The target is a DUF3224 domain-containing protein, or possibly one domain of it. The site of interest spans several β-strands and their neighbouring loops.

Target sequence: MKFTQPFEITKWDQSTYDDADDVELGRATVGKTFADGELVGTSSAELLMVGTPAGPAAYTAVERFTGTLDGREGSFVMVHGASAEETASHGKVVASAGALTGLSGTVLYEHDDQGPRLTLDYELPG

Starting nanobody, numbered sequentially along the chain: EVQLLESGGGLVQPGGSLRLSCAASGFPFSTFGMSWVRQAPGKGPEWVSGINPVGDNAYYARSVKGRFTISRDNSKNTLYLQMNSLRAEDTAVYYCARHKHLFFFPRSVGGFDYRGQGTLVTVSS

The predicted pose of the binder on its target:
Amino acid sequence: MKFTQPFEITKWDQSTYDDADDVELGRATVGKTFADGELVGTSSAELLMVGTPAGPAAYTAVERFTGTLDGREGSFVMVHGASAEETASHGKVVASAGALTGLSGTVLYEHDDQGPRLTLDYELPG
Amino acid sequence: EVQLLESGGGLVQPGGSLRLSCAASGFPFSTFGMSWVRQAPGKGPEWVSGINPVGDNAYYARSVKGRFTISRDNSKNTLYLQMNSLRAEDTAVYYCARHKHLFFFPRSVGGFDYRGQGTLVTVSS
């Protein structure tokens, strides 16, 4: 099963925790709301990020979604990341709970002139 | 198409104040971090201030911290810069810039994918 869905960012707390040799290491807590699609609920992600004078270089994240997927209530955790050369962030589902137990799949995050959106390509045992 | 239109620049005496505005269109404004970048005559660009998509975290270059305030109104697709206690070294063209990535680092000027035509601020007695 595969869908693409927009989301809204509701929180972004960011700080630098290491700053040496023109390379910054940062962290962020990012909140999201999903309302217009197969996912209805919220997520929270913890990011670690690398920045250079040329711009952001890479990030990695662990993100938990809580809510419903096609009306099935539960939660799942994604891990994802990207480097600066990539136009999208790639990841996978690594844990789940509730009516979403057994959820597996791949995650694609995109953000461009159309705004941020998630593509989830998933399987859920019956 | 993406458009960013700065306004509010002008001539002001040292110690004075100005408020810059940037009207955004052609993209979902509330999902992007935004910055002000300035360029003094004959110099390279300098990052001044940035703000996250929600508008609840703001960042400042050391040279302007305590004097400038960045803000945004996502219902009006508008970014602001309140500049107080202006000094001659603040003279520059000020640009509104859209962050390329959801995150940014204050010392990086390469993290922007769009900026406007700019508005000139001249601080002179």

All structures and effects come from comparing computed models, not from measurement. Mutated residues always belong to the binder, and each design is compared with the baseline, the best design so far.

## Design 1

In CDR3, Phe103 changes to Gly and Arg107 to Gln; the starting design has no reliable pose to show their contacts. Predicted binding is reduced. The variant's placement is also uncertain, so no structural reason emerges.

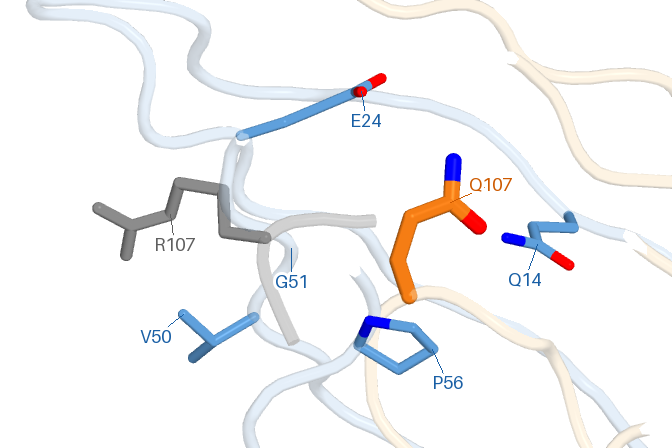
Arg107 (gray) to Gln (orange), superimposed near target Gln14, Glu24 and Val50 (blue). Here and below, any dashes link polar atoms that lie close in one sampled model; only those that persist from model to model count as bonds in the text.

## Design 2

Phe32 to His in CDR1 accompanies Gly111 to Leu in CDR3, again with the original contacts unknown. The calculation disfavors the pair, and the pose remains unresolved.

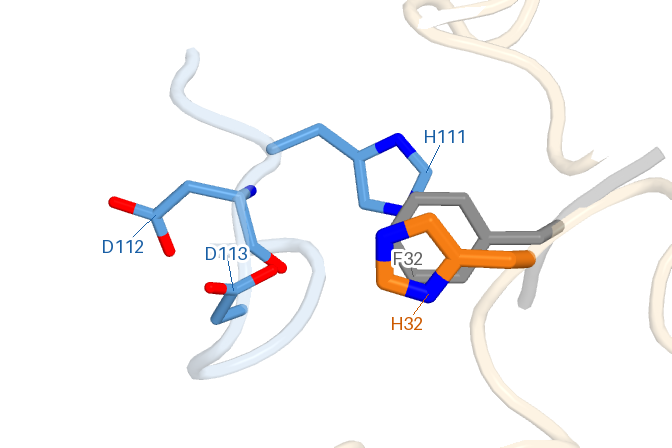
Phe32 to His, with target His111, Asp112 and Asp113.

## Design 3

Asn52 changes to Ile and Asn57 to Ser in CDR2, and Leu102 to Tyr in CDR3. Predicted binding is improved, making this the baseline. A defined pose appears, with Ile52 against target Trp12, Tyr102 against target Phe7, and Ser57 lacking a consistent partner. Packing against these aromatics may anchor the binder.

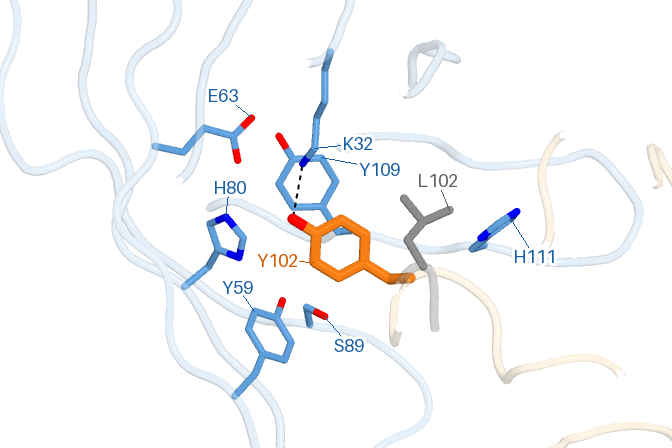
Leu102 to Tyr, superimposed near target Tyr59, Tyr109 and His111.

## Design 4

Pro106, which grazes target Gln14, changes to Gly. Arg107, salt-bridged to target Asp19 and Glu24, changes to Leu. Predicted binding is reduced, and the pose becomes uncertain. Lost charge pairing and a looser loop could both contribute.

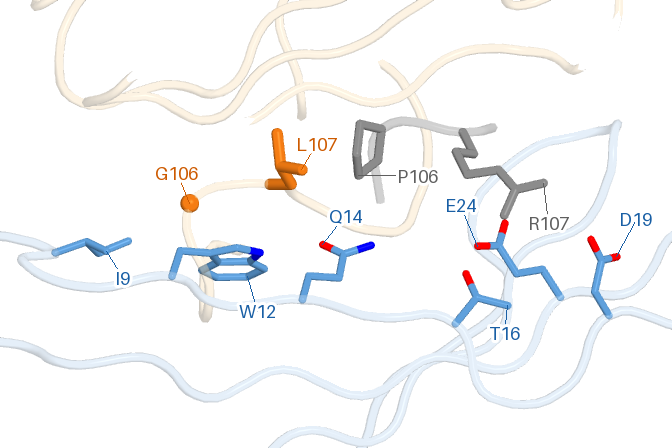
Pro106 to Gly and Arg107 to Leu, superimposed near target Gln14, Asp19 and Glu24.

## Design 5

Thr31 in CDR1, which hydrogen-bonds to target His111 and touches Pro116, changes to Asn. Tyr102, against target Phe7, changes to Asp. Predicted binding is essentially unchanged, and the baseline stays. Asn31 bonds to the backbone of target Gln114, Asp102 still meets Phe7, and binder Phe32 gains packing, so gains may offset losses.

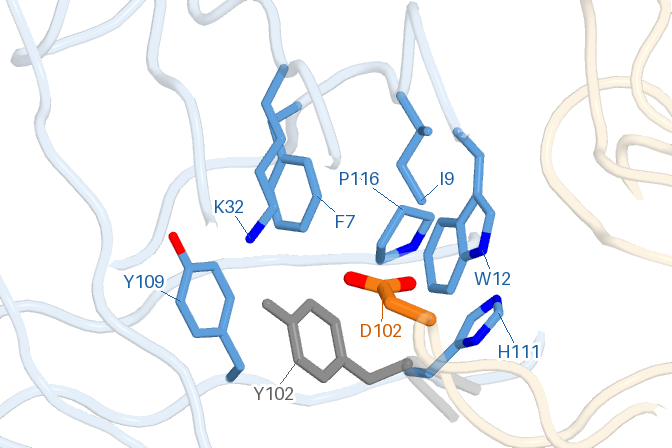
Tyr102 to Asp, with target Phe7, Trp12 and His111.

## Design 6

Val109 to Thr and Gly110 to Tyr alter CDR3 residues that skim the target's Pro53–Pro56 loop. The calculation shows no clear preference, so neither is kept. Tyr110 rests on target Pro53 and Ala54, perhaps only compensating for hydrogen bonds lost by binder Lys100 and Ser108.

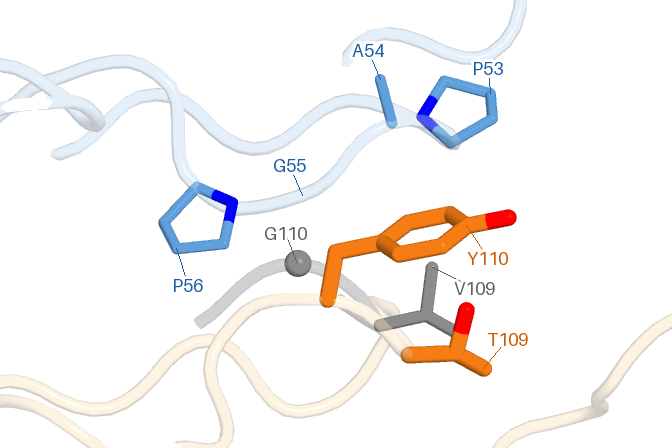
Val109 to Thr and Gly110 to Tyr, with target Pro53 through Pro56.

## Design 7

Phe32, against target His111 and Asp112, changes to Glu, and Tyr102, against target Phe7, to Ser. The design is disfavored by the calculation and cannot be placed reliably. An acid near target Asp112 may be repelled, though removing either ring could also matter.

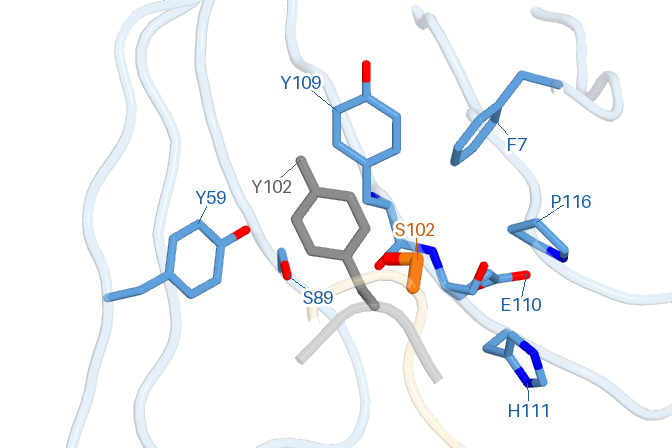
Tyr102 to Ser, with target Phe7, His111 and Pro116.

## Design 8

Thr31, at target His111 and Pro116, and Ile52, at target Trp12, both change to Ser. The calculation favors this design, which becomes the baseline. Ser31 retains its backbone bond to His111, and Ser52 still touches Trp12. Binder Asp56 now packs against Trp12 and bonds to its backbone, possibly because the smaller residue 52 makes room.

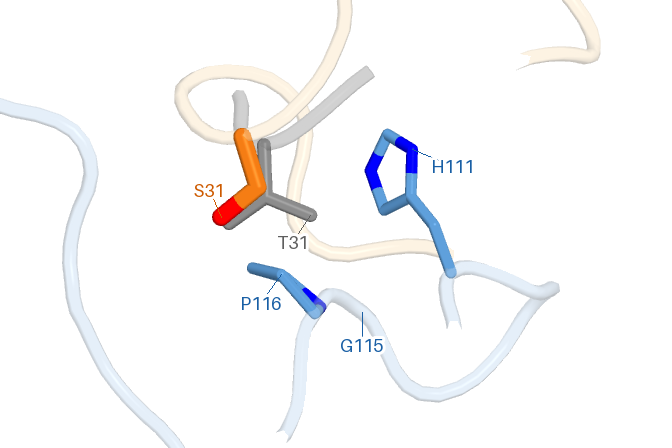
Thr31 to Ser, with target His111, Gly115 and Pro116.

## Design 9

Gly110 changes to Ala and Gly111 to Asp; both glycines only brush the target's Pro53–Pro56 loop. Predicted binding is improved, and both mutations carry forward. Ala110 sits against target Ala54, and Asp111 against target Pro56. Replacing the glycines plausibly fills space and stiffens CDR3.

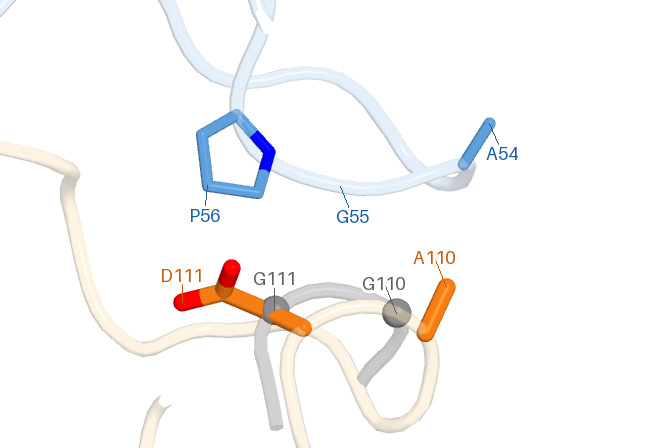
Gly110 to Ala and Gly111 to Asp, with target Ala54, Gly55 and Pro56.

## Design 10

Pro28 in CDR1, against target Gln114 and Gly115, changes to Thr. Phe103, against target Tyr59, changes to Tyr. With predicted binding about the same, the baseline stands. Thr28 hydrogen-bonds to the target backbone at Asp113 and Gln114, and Tyr103 packs more widely. Binder Ser57 loses its bond to target Gln14, which may cancel these gains.

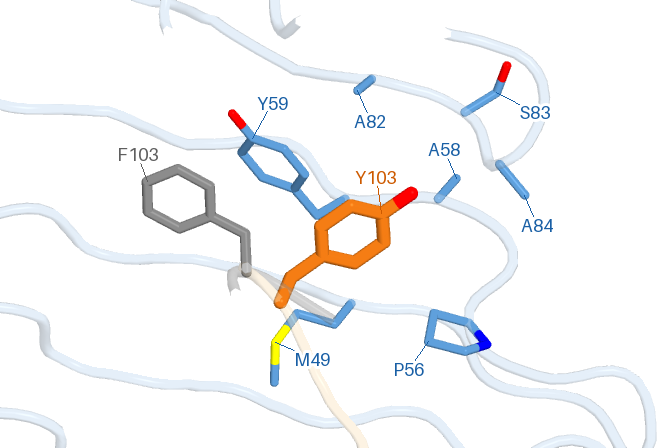
Phe103 to Tyr, with target Met49, Pro56, Ala58 and Tyr59.

## Design 11

Pro28, beside target Gln114, changes to Asn, while Phe105 in CDR3, lying on target Gln14, Glu24 and Met49, changes to Leu. The pair reduces predicted binding. Asn28 makes a backbone bond to target Asp113, and Leu105 leaves Gln14 while reaching target Gly26, Val50 and Gly51. The contacts offer no clear explanation, though a flat ring may suit these strands better.

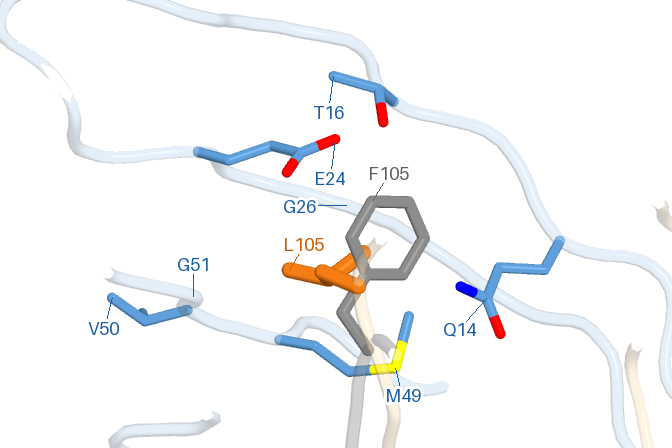
Phe105 to Leu, with target Gln14, Glu24 and Met49.

## Design 12

Gly33 to Ala in CDR1 and Pro106 to Arg in CDR3 replace residues without persistent target contacts. The calculation favors the result, now the baseline. Arg106 forms salt bridges with target Asp19 and Glu24 and a backbone bond to Glu24, while binder Tyr59 engages target Ser15 and Thr16. Charge complementarity is a likely reason, but Ala33, still without a partner, could act indirectly.

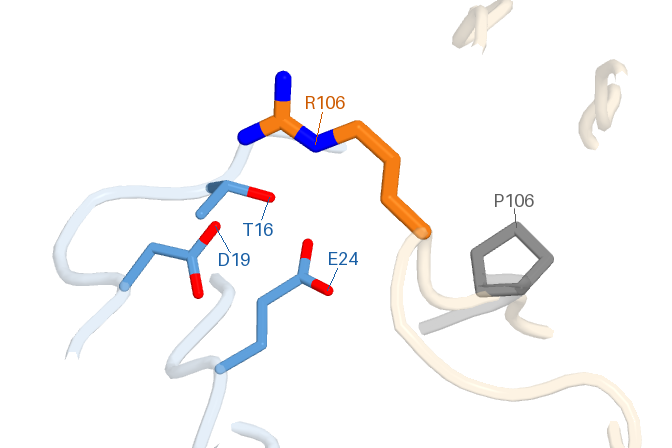
Pro106 to Arg, superimposed near target Thr16, Asp19 and Glu24.

## Design 13

Pro28, beside target Gln114, changes to Tyr; Val54 in CDR2, on target Ile9–Lys11, to Glu; and Phe104, backbone-bonded to target Gln14, to Leu. Predicted binding is greatly reduced. Tyr28 reaches target Pro116 and Leu104 keeps the bond, but Glu54 loses Lys11, and binder Ser57 and Tyr59 lose hydrogen bonds. The fit of CDR2 along the strand may be disturbed.

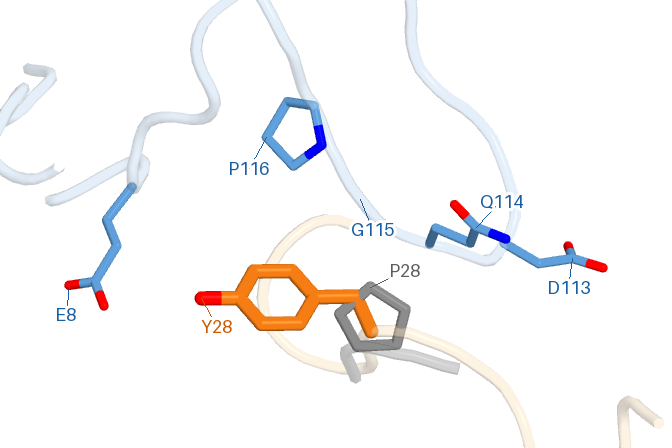
Pro28 to Tyr, with target Asp113 through Pro116.

## Design 14

Pro28 to Thr, beside target Gln114, joins Ser57 to Asn and Tyr102 to Leu. In the baseline, Ser57 bonds to the target backbone at Trp12 and Gln14, and Tyr102 nestles among target Ile9, Trp12, His111 and Pro116. The calculation disfavors the combination. Asn57 loses those bonds, and Leu102 no longer reaches Pro116. These are the likelier causes, since Thr28 bonds much as in design 10.

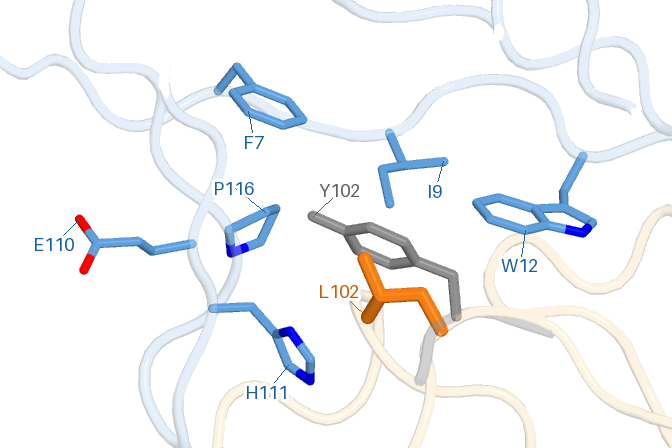
Tyr102 to Leu, with target Ile9, Trp12, His111 and Pro116.

## Design 15

Arg106, paired with target Asp19 and Glu24, changes to Thr, and Ala110, on target Ala54, to Val. Predicted binding is reduced. Thr106 hydrogen-bonds to Glu24 and Val110 still touches Ala54. The missing salt bridges probably matter, although binder Tyr102 also loses packing.

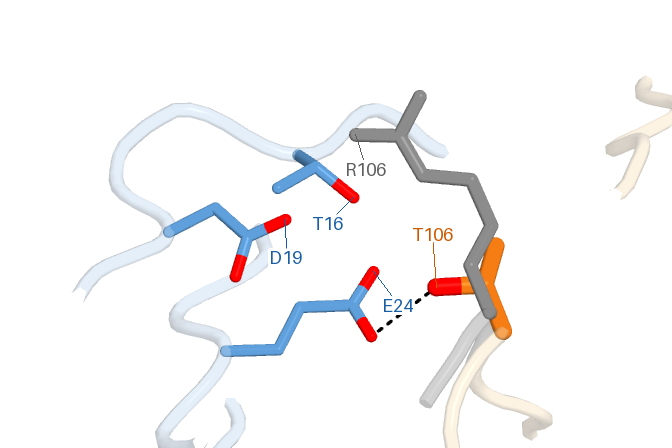
Arg106 to Thr, with target Thr16, Asp19 and Glu24.

## Design 16

Phe27 to Val and Tyr114 to Phe alter residues that graze target Asp113, while Ser31 to Ala alters one at target His111 and Pro116. This set is disfavored by the calculation. Ala31 keeps its partners, but Val27 and Phe114 have no stable ones. Small packing losses here and elsewhere may add up.

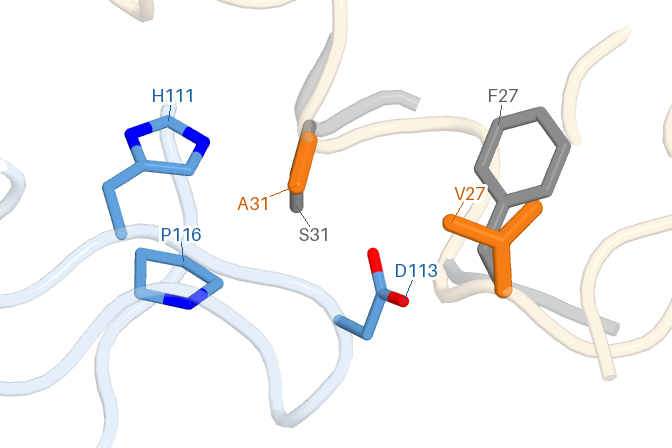
Phe27 to Val and Ser31 to Ala, with target His111, Asp113 and Pro116.

## Design 17

Phe105, covering target Glu24, Met49–Gly51 and Pro56, changes to Pro. Arg107, now salt-bridged to target Asp19 and Asp22, changes to Phe. A large reduction in predicted binding follows. Pro105 retains only Gly51 and Pro56, and Phe107 leans on Glu24. Losing both nonpolar coverage and charge pairing is the probable cause.

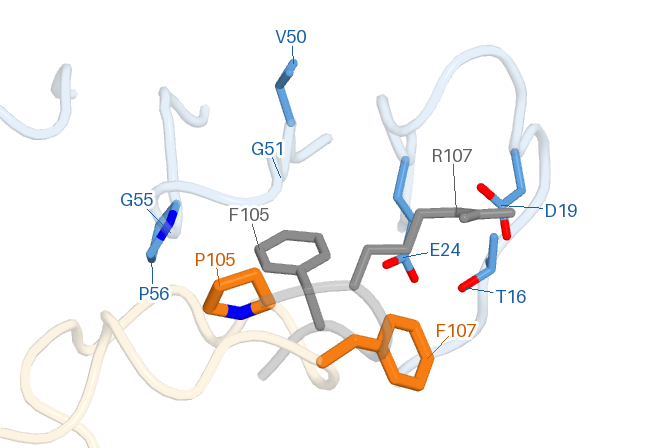
Phe105 to Pro and Arg107 to Phe, with target Asp19, Glu24, Gly51 and Pro56.

## Design 18

Val54, on target Ile9–Lys11, changes to Trp; Tyr59, on target Ser15 and Thr16, to Thr; and Arg107, paired with target Asp19 and Asp22, to Lys. The calculation strongly disfavors this design. Lys107 preserves the salt bridges, Trp54 loses Ile9 while bonding to the backbone of target Thr10, and Thr59 disengages. The CDR2 mutations therefore seem the likelier cause.

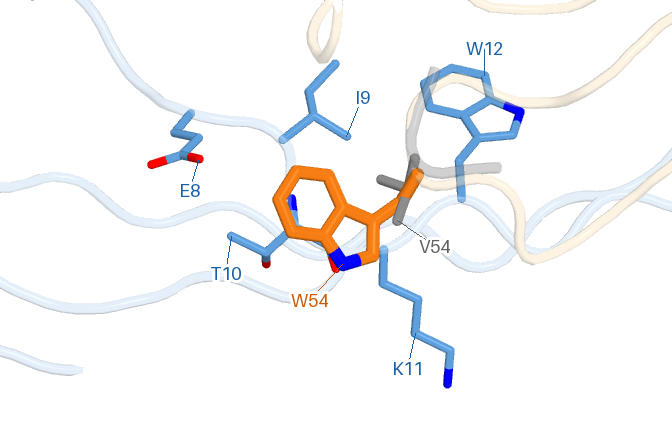
Val54 to Trp, with target Ile9, Thr10 and Lys11.

## Overall result

Design 12 is the best overall, with predicted binding greatly improved over the start. It carries Ser31, Ala33, Ser52, Ser57, Tyr102, Arg106, Ala110 and Asp111.

Final sequence: EVQLLESGGGLVQPGGSLRLSCAASGFPFSSFAMSWVRQAPGKGPEWVSGISPVGDSAYYARSVKGRFTISRDNSKNTLYLQMNSLRAEDTAVYYCARHKHYFFFRRSVADFDYRGQGTLVTVSS

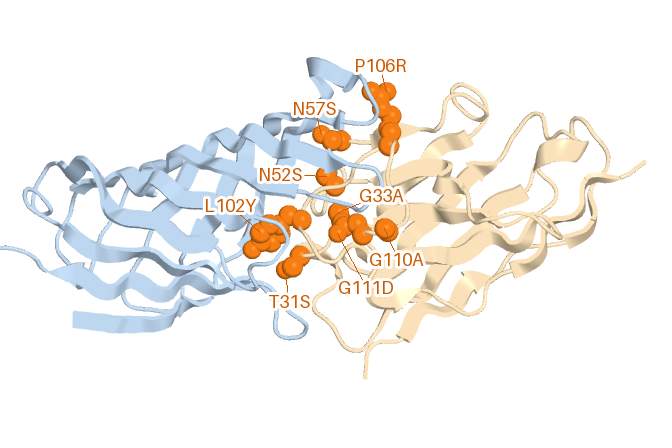
The final complex, with the target pale blue, the binder pale orange and the mutated side chains as orange spheres.

Because no mutation is tested alone, preferences at single positions are inferences. The predictions favor arginines at binder positions 106 and 107, facing the target's acidic Asp19, Asp22 and Glu24. They also favor aromatic packing by CDR3, with Tyr102 near target Trp12 and His111, and Phe103 and Phe105 over target Met49 and Pro56. Tyr appears tolerated at 103, as does Asp at 102 in an early background.

Along the target's Ile9–Thr16 stretch, the favored CDR2 combines small hydrogen-bonding serines at 52 and 57, a compact Val54 and the longer reach of Tyr59. Binder Ser31 and Phe32 meet target His111, while binder Ala110 and Asp111 rest on the target's Ala54–Pro56 loop.

The calculation disfavors designs that remove either arginine, replace binder Phe32 or Phe105, put a bulky or acidic residue at binder position 54, or shorten binder Tyr59. Extra contacts at the rim bring no predicted gain when accompanied by comparable losses elsewhere.